The target, a Zeta toxin family protein from Leptospira: MKIVIVAGPNGAGKTTFARFFLGSMPEISHYLNADTIAAGLAPLKPEAAAVEAGRFLLTQMDQLVGQKINFAFETTLSSKNYLRRIRIWKACGYDVRLVFLSLPSQDFAINRVKQRVKQGGHNIPEKVIRRRFNRGLENLDAYKKIVTTWQVFDNSVTPPILIESSDVQNEKRKK

The starting design, a 65-residue minibinder: MLKKKMTVKEALDFVEEYGTPEGFFEYVNEQTDDDLTDEEFDKYAKYYLEDMKVALNTLLKEANQ

Predicted starting complex, target first:
Amino acid sequence: MKIVIVAGPNGAGKTTFARFFLGSMPEISHYLNADTIAAGLAPLKPEAAAVEAGRFLLTQMDQLVGQKINFAFETTLSSKNYLRRIRIWKACGYDVRLVFLSLPSQDFAINRVKQRVKQGGHNIPEKVIRRRFNRGLENLDAYKKIVTTWQVFDNSVTPPILIESSDVQNEKRKK
Amino acid sequence: MLKKKMTVKEALDFVEEYGTPEGFFEYVNEQTDDDLTDEEFDKYAKYYLEDMKVALNTLLKEANQ
Repeated sequence: MKIVIVAGPNGAGKTTFARFFLGSMPEISHYLNADTIAAGLAPLKPEAAAVEAGRFLLTQMDQLVGQKINFAFETTLSSKNYLRRIRIWKACGYDVRLVFLSLPSQDFAINRVKQRVKQGGHNIPEKVIRRRFNRGLENLDAYKKIVTTWQVFDNSVTPPILIESSDVQNEKRKK
Repeated sequence: MLKKKMTVKEALDFVEEYGTPEGFFEYVNEQTDDDLTDEEFDKYAKYYLEDMKVALNTLLKEANQ
């Protein structure tokens, strides 16, 4: 049983990378994106939209785990809300794989989001981009310690470059 | 319930910063360092709803001027 977490700051290209990366993984049958869930809910109380989508996301994860279904989801890792669930998923027999998409700087991330906005994407304030960039990196070590495997890619270039791995492939010289 | 006030700028900032599901999770994580339980989710969801309601009402008043 597999869960794949596609992580990284705003502007890292998580959705595009997930299409490429997961396209070769037919065992992954569901991809969860909290923003897509929020857009599809169309709530009668707009103040509750984010909470309802967040609750639905977590409930869907719990249902998929109860059904032993493989899935993937994306996150900035800017919060620690998945750590307890990852422990539960592993106890249920899941291999949990974290793929973190790195960008070289906050300014690079800001520029990527600006380009996405010009192409019809939603805007994210610069201070939020900077905050999530920093918090995602700060939280990355905690997630690395709890997941089954992890990889870090530089996604500022095409194709992405693998920087680090829980395997020793990229670290063959550390011995 | 404590009644909050926001300036128009504060209300705009709140909606932009926290108005998505990831923004809500960040809002919660700013309130507690612990892993989010279902009970803590409901507790902080209530606080978030109060703040978002104040923000949206502030913006609605501004739009009606």

The target site combines a largely nonpolar helical surface, from Ala50 to Leu58, a polar loop around Ser78, and a positive patch of Lys127, Arg131, Arg132 and Arg135. Every structure and outcome here is a computed prediction, not a laboratory measurement. All edits are to the binder, and each variant is compared with its parent sequence, the best design so far.

## Variant 1

E17Q+E30R+F41H replaces two glutamates paired with the positive patch and a phenylalanine resting on target Val51, Gly54, Arg55 and Leu58. Would it bind more weakly than the parent sequence, or more strongly?

Far more weakly, the prediction says, with no reliable placement. Removing two acids and adding an arginine probably spoils the charge match, though F41H may contribute.

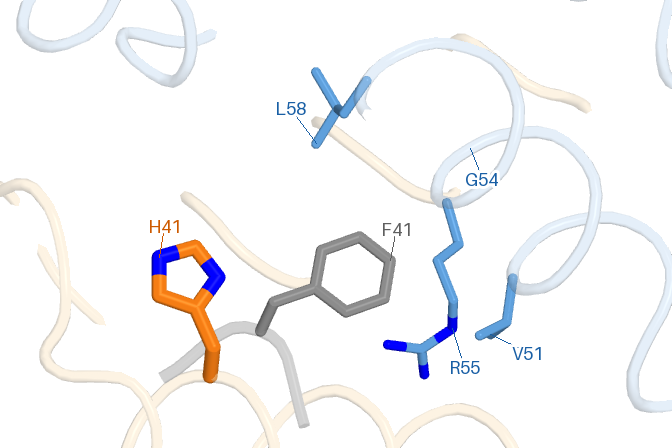
F41H is overlaid on the parent's pose by target Val51, Gly54, Arg55 and Leu58 (old side chain gray, new orange, target blue). Throughout, dashed lines are the polar contacts of just the one model drawn; the text follows the consensus of the predictions, so the two can differ.

## Variant 2

P21D+E26H+F41Y changes Phe41, a proline nestled among target alanines, and a glutamate bonded to target Ser78, Arg131 and Arg132. Does it bind less well than the parent sequence?

Yes, far less well in the model, which cannot dock it confidently. Putting charge among alanines and removing salt bridges are both plausible causes.

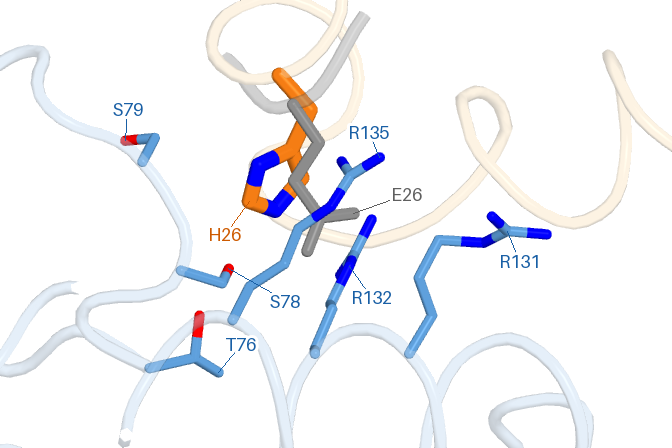
E26H is shown with target Ser78, Arg131 and Arg132.

## Variant 3

Y18F+F25V+L49F alters Tyr18, against target Arg131; Phe25, against target Gly54, Leu57, Leu58 and Asn81; and Leu49, against target Glu47, Ala48 and Val51. Is binding tighter or looser?

Much looser, as predicted, and the pose is uncertain. Valine may be too short for the space at position 25, but no edit is tested alone.

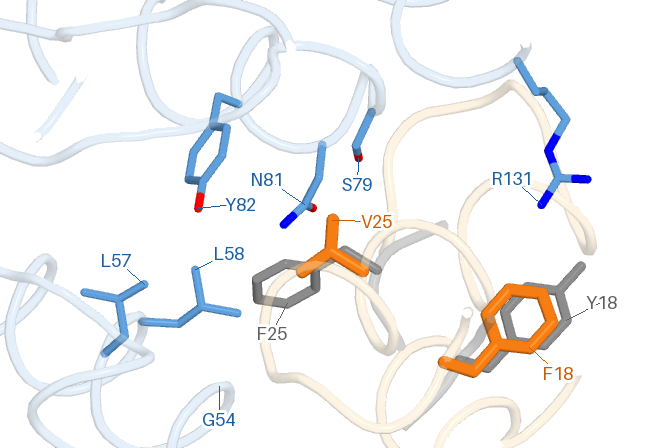
F25V+Y18F appears with target Gly54, Leu57, Leu58 and Arg131.

## Variant 4

G19S+L56Y replaces a glycine grazing target Ala50 and a leucine lying on target Pro46 and Glu47. Is this variant worse at binding than the parent sequence?

No, it is predicted to be better, and both edits carry forward. Tyr56 hydrogen-bonds to target Glu47, while Ser19 brushes target Pro46 and Ala50. Binder Glu26 also gains a salt bridge to target Arg135. A hydroxyl may suit the target's Glu47 better than leucine's hydrocarbon does.

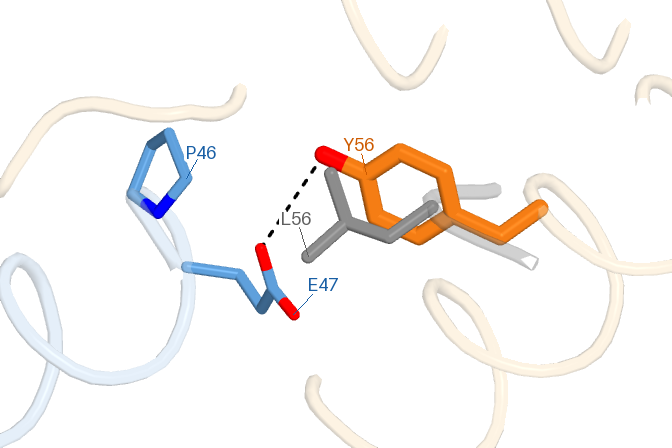
L56Y is shown with target Pro46 and Glu47.

## Variant 5

Y18K+D42G+L49M changes a tyrosine skimming target Arg131, an aspartate paired with target Arg55, and a leucine on target Glu47 and Val51. Would binding weaken or strengthen?

It is expected to weaken greatly, and no dependable pose emerges. Glycine removes a salt bridge and may loosen the helix, while lysine may repel the positive patch.

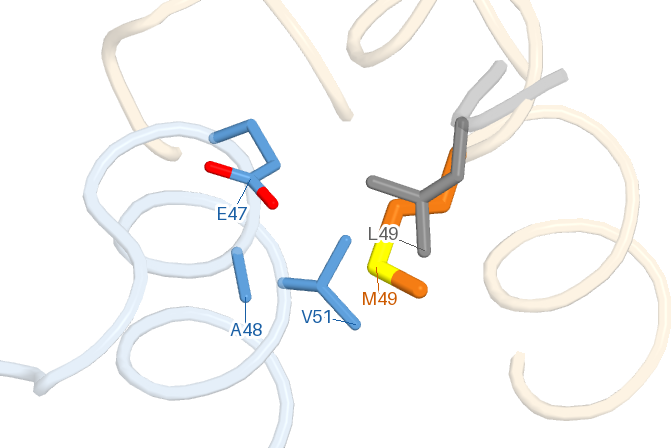
L49M appears with target Glu47, Ala48 and Val51.

## Variant 6

S19F+P21N replaces a serine lightly touching target Pro46 and Ala50, and the proline against target Ala34, Asp35, Ala38, Ala50 and Ala53. Does it bind less well?

Yes, predicted binding is far poorer, with no settled placement. Polar asparagine may suit the alanines badly, and phenylalanine may crowd its neighbours.

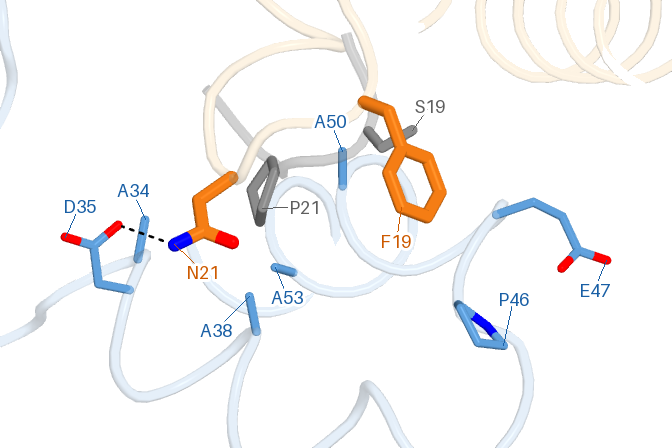
P21N+S19F is shown with target Ala34, Ala38, Pro46 and Ala50.

## Variant 7

E16G+E30Y removes one glutamate resting on target Pro125 and another paired with target Arg135. Does the variant hold more tightly or more loosely?

Far more loosely, by the computation. Gly16 only grazes target Pro125, Tyr30 finds no lasting partner, and binder Glu26 also loses target Arg135. Leaving that arginine unpaired probably contributes.

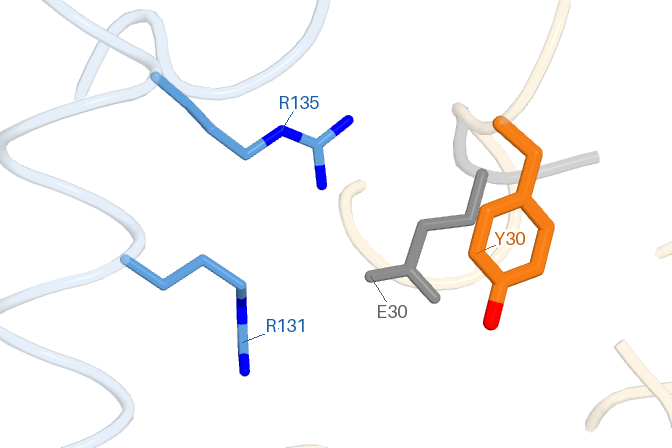
E30Y appears with target Arg131 and Arg135.

## Variant 8

F25E+E30D+D35Y changes the ring on target Leu57 and Leu58, the acid paired with target Arg135, and a loop aspartate against target Arg84. Is it worse at binding?

No, the predictions are comparable, and the parent sequence stays. Glu25 meets target Ser79 and hydrogen-bonds to target Tyr82, Asp30 keeps the salt bridge, and Tyr35 lies against target Arg84, Arg85 and Ile88. These contacts may offset the lost phenylalanine packing.

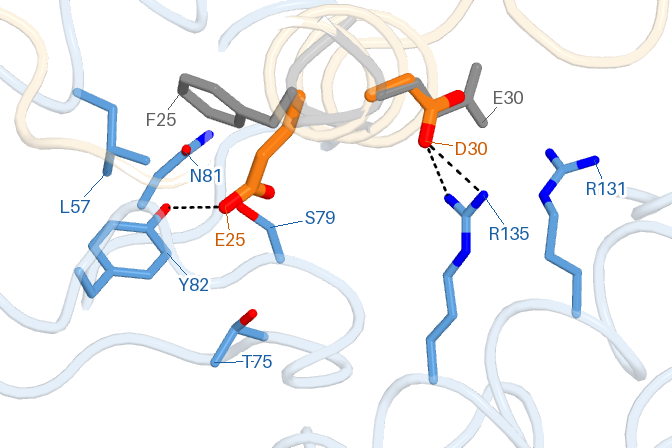
F25E+E30D is shown with target Ser79, Tyr82 and Arg135.

## Variant 9

E17L+Y18W+Y48F replaces a glutamate bridging target Lys127 and Arg131, a tyrosine grazing that arginine, and another on target Glu47 and Val51. Would it bind more weakly or more strongly?

More weakly, the model suggests. Leu17 touches target Lys127 but cannot pair with its charge. Both new rings keep their predecessors' contacts, so the missing acid is the likeliest cause.

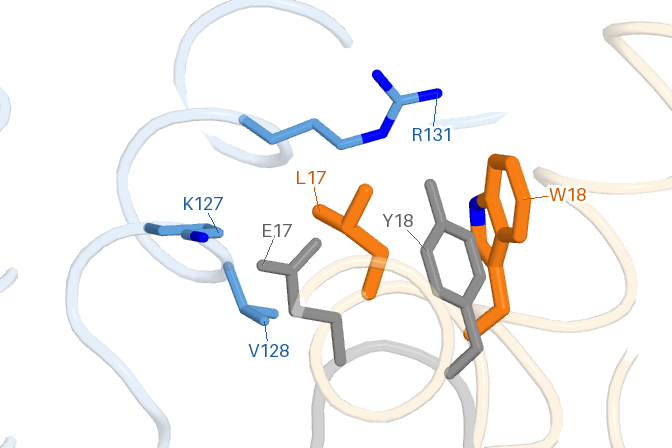
E17L+Y18W appears with target Lys127, Val128 and Arg131.

## Variant 10

D35N+F41Y+M52F alters Asp35, against target Arg84; Phe41, on the target's nonpolar helix; and Met52, against target Glu47. Does it bind less well than the parent sequence?

No, it is predicted to bind better and becomes the parent sequence. Tyr41 keeps the ring's packing and adds hydrogen bonds to the backbone of target Val51 and Arg55, while Asn35 and Phe52 retain the old partners. The added bonds may explain the gain, though no edit is isolated.

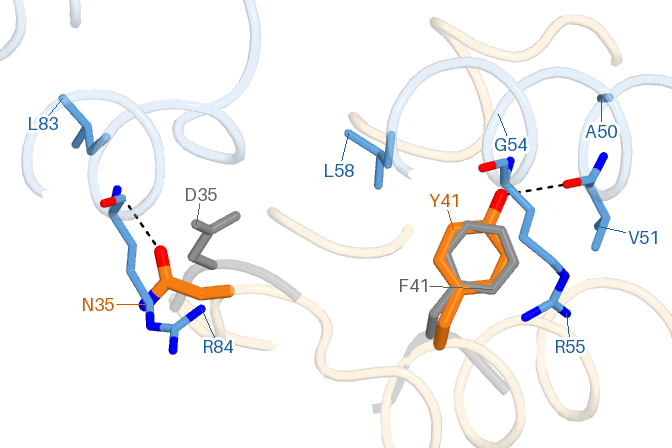
F41Y+D35N is shown with target Val51, Arg55, Leu58 and Arg84.

## Variant 11

T20I+N29F+A45H changes a threonine in faint contact with the target, an asparagine hydrogen-bonded to target Lys80's backbone, and an alanine against target Val51. Is binding tighter or looser?

Far looser in the prediction, which yields no trustworthy pose. Phenylalanine's side chain cannot make that hydrogen bond, and histidine may not fit in alanine's place.

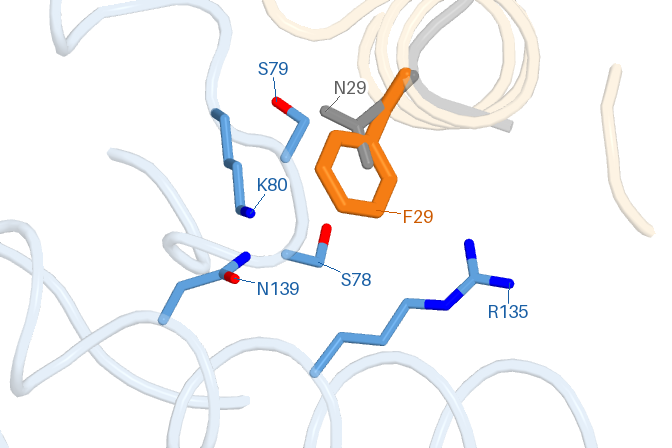
N29F appears with target Ser78, Ser79 and Lys80.

## Variant 12

E17Y+P21T+F24Y replaces the acid bridging target Lys127 and Arg131, the proline among target alanines, and a ring on target Val51. Is this variant a worse binder?

Yes, it is modelled as worse. Tyr17 lies on the positive patch without salt bridges, and Tyr24 scarcely reaches target Val51. Thr21 hydrogen-bonds to target Ala50's backbone but loses target Asp35 and Ala38. Lost charge pairing and packing probably outweigh the new bond.

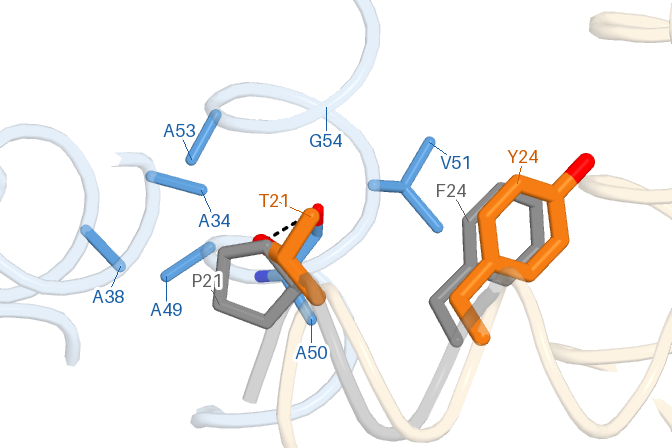
P21T+F24Y is shown with target Ala34, Ala38, Ala50 and Val51.

## Variant 13

K3F+Q31Y+E40L changes three residues with no consistent target contact. Would binding be weaker or stronger?

Stronger, according to the prediction, and all three edits carry forward. The new residues also lack steady contacts, but binder Asp33 now pairs with target Lys80, and binder Asp34 pairs with target Arg87 and touches target Leu83. The edits may reposition this binder loop indirectly; their own contacts do not explain the gain.

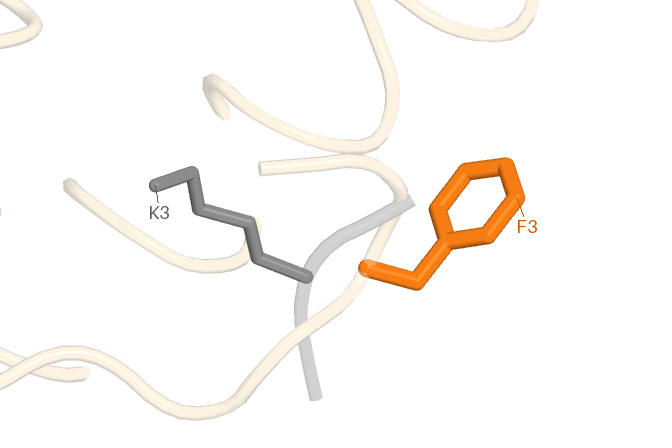
K3F is shown with no target residue near enough to draw.

## Variant 14

E26A+E30H+F52V replaces the glutamate bonded to target Ser78, Arg131 and Arg132, the one paired with target Arg135, and a ring on target Glu47. Does it bind less well?

Yes, predicted binding falls sharply. Ala26 makes only glancing contacts and His30 no stable ones, while Val52 still meets target Glu47. Losing both acids is the likely cost.

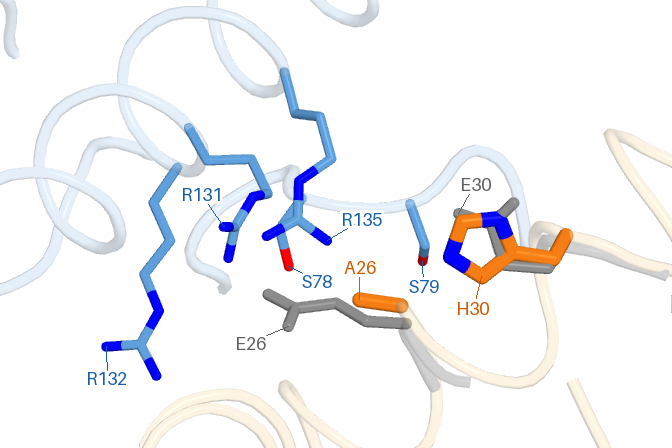
E26A+E30H appears with target Ser78, Arg131, Arg132 and Arg135.

## Variant 15

F24Y+T37A+D42E alters a ring on target Val51, a threonine on target Arg84, and the aspartate paired with target Arg55. Does it hold more tightly or more loosely?

Much more loosely, the model predicts. Tyr24 and Glu42 keep the old partners, but Ala37 loses contact and binder Asp33 no longer pairs with target Lys80. A disturbed loop may contribute, though the contacts hardly explain so large a drop.

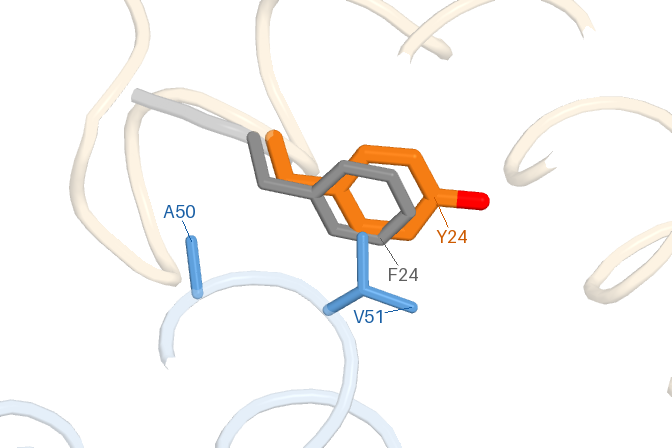
F24Y is shown with target Ala50 and Val51.

## Variant 16

S19M+D33W+F52N changes a serine on target Pro46, the aspartate paired with target Lys80, and the ring on target Glu47. Is it worse at binding?

Yes, far worse in the prediction. Met19 grazes target Glu47, Trp33 forms backbone-to-backbone hydrogen bonds with target Lys80 and Asn81, and Asn52 loses contact. The binder shifts, perhaps because it gives up a salt bridge and ring packing together.

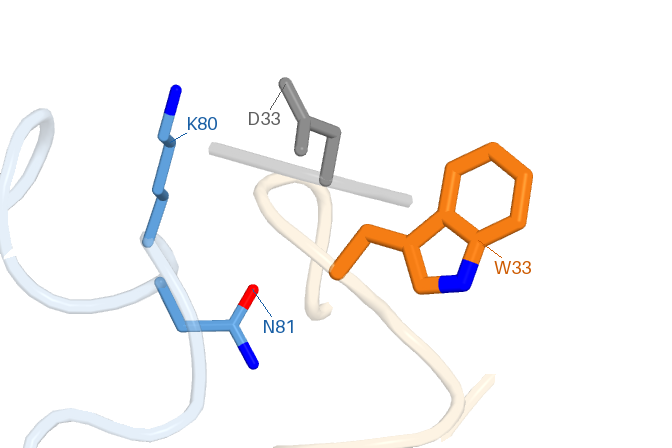
D33W appears with target Lys80 and Asn81.

## Variant 17

E17T+D38L+Y48T replaces acids paired with target Arg131 and Arg85, respectively, and a tyrosine on target Glu47 and Val51. Would it bind more weakly or more strongly?

Far more weakly, by the model's estimate. Thr17 merely brushes target Pro125, Thr48 has no steady partner, and Leu38 settles against target Arg55 and Leu58. Binder Glu26 and Glu30 each lose a salt bridge too. The new packing apparently cannot cover these losses.

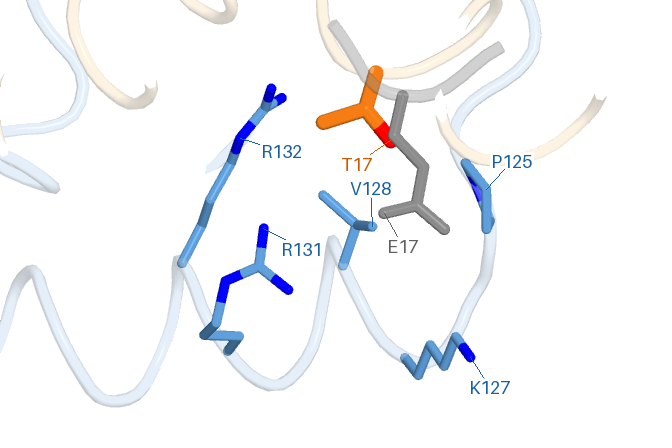
E17T is shown with target Pro125, Val128 and Arg131.

## What does this target want?

The best design is variant 13, which carries K3F+G19S+Q31Y+D35N+E40L+F41Y+M52F+L56Y. Its interface is confidently modelled, and it is predicted to bind far better than the start.

Its sequence: MLFKKMTVKEALDFVEEYSTPEGFFEYVNEYTDDNLTDELYDKYAKYYLEDFKVAYNTLLKEANQ

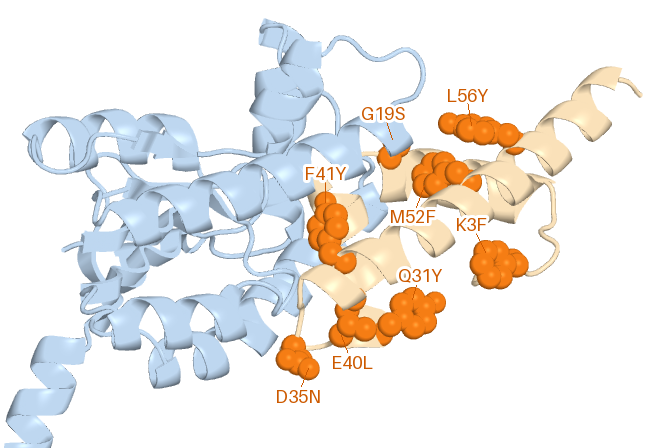
The final complex shows the target in pale blue, the binder in pale orange, and changed side chains as orange spheres.

The predictions favor binder acids at 17, 26 and 30, facing the target's positive patch. Every variant that removes one of these charges fares worse, while aspartate at 30 appears tolerable. Binder Glu22 and Asn29 hydrogen-bond to the polar loop, and aspartates at 33, 34, 38 and 42 pair with other positive target residues.

Along the nonpolar surface, they favor binder Pro21 among the target's alanines, and binder Phe24, Ala45, Tyr48 and Leu49 around target Val51. Tyrosine seems to suit binder positions 41 and 56, where it can both pack and hydrogen-bond, and Phe52 adds a ring against target Glu47. Binder Phe25 covers the target's leucines, although glutamate there holds level alongside other edits.

The predictions discourage adding positive charge near the target's arginines, replacing binder Pro21 with polar residues, and trading the rings at 25, 48 or 52 for short, uncharged side chains. Because the edits always come in groups, each single-position preference remains an inference.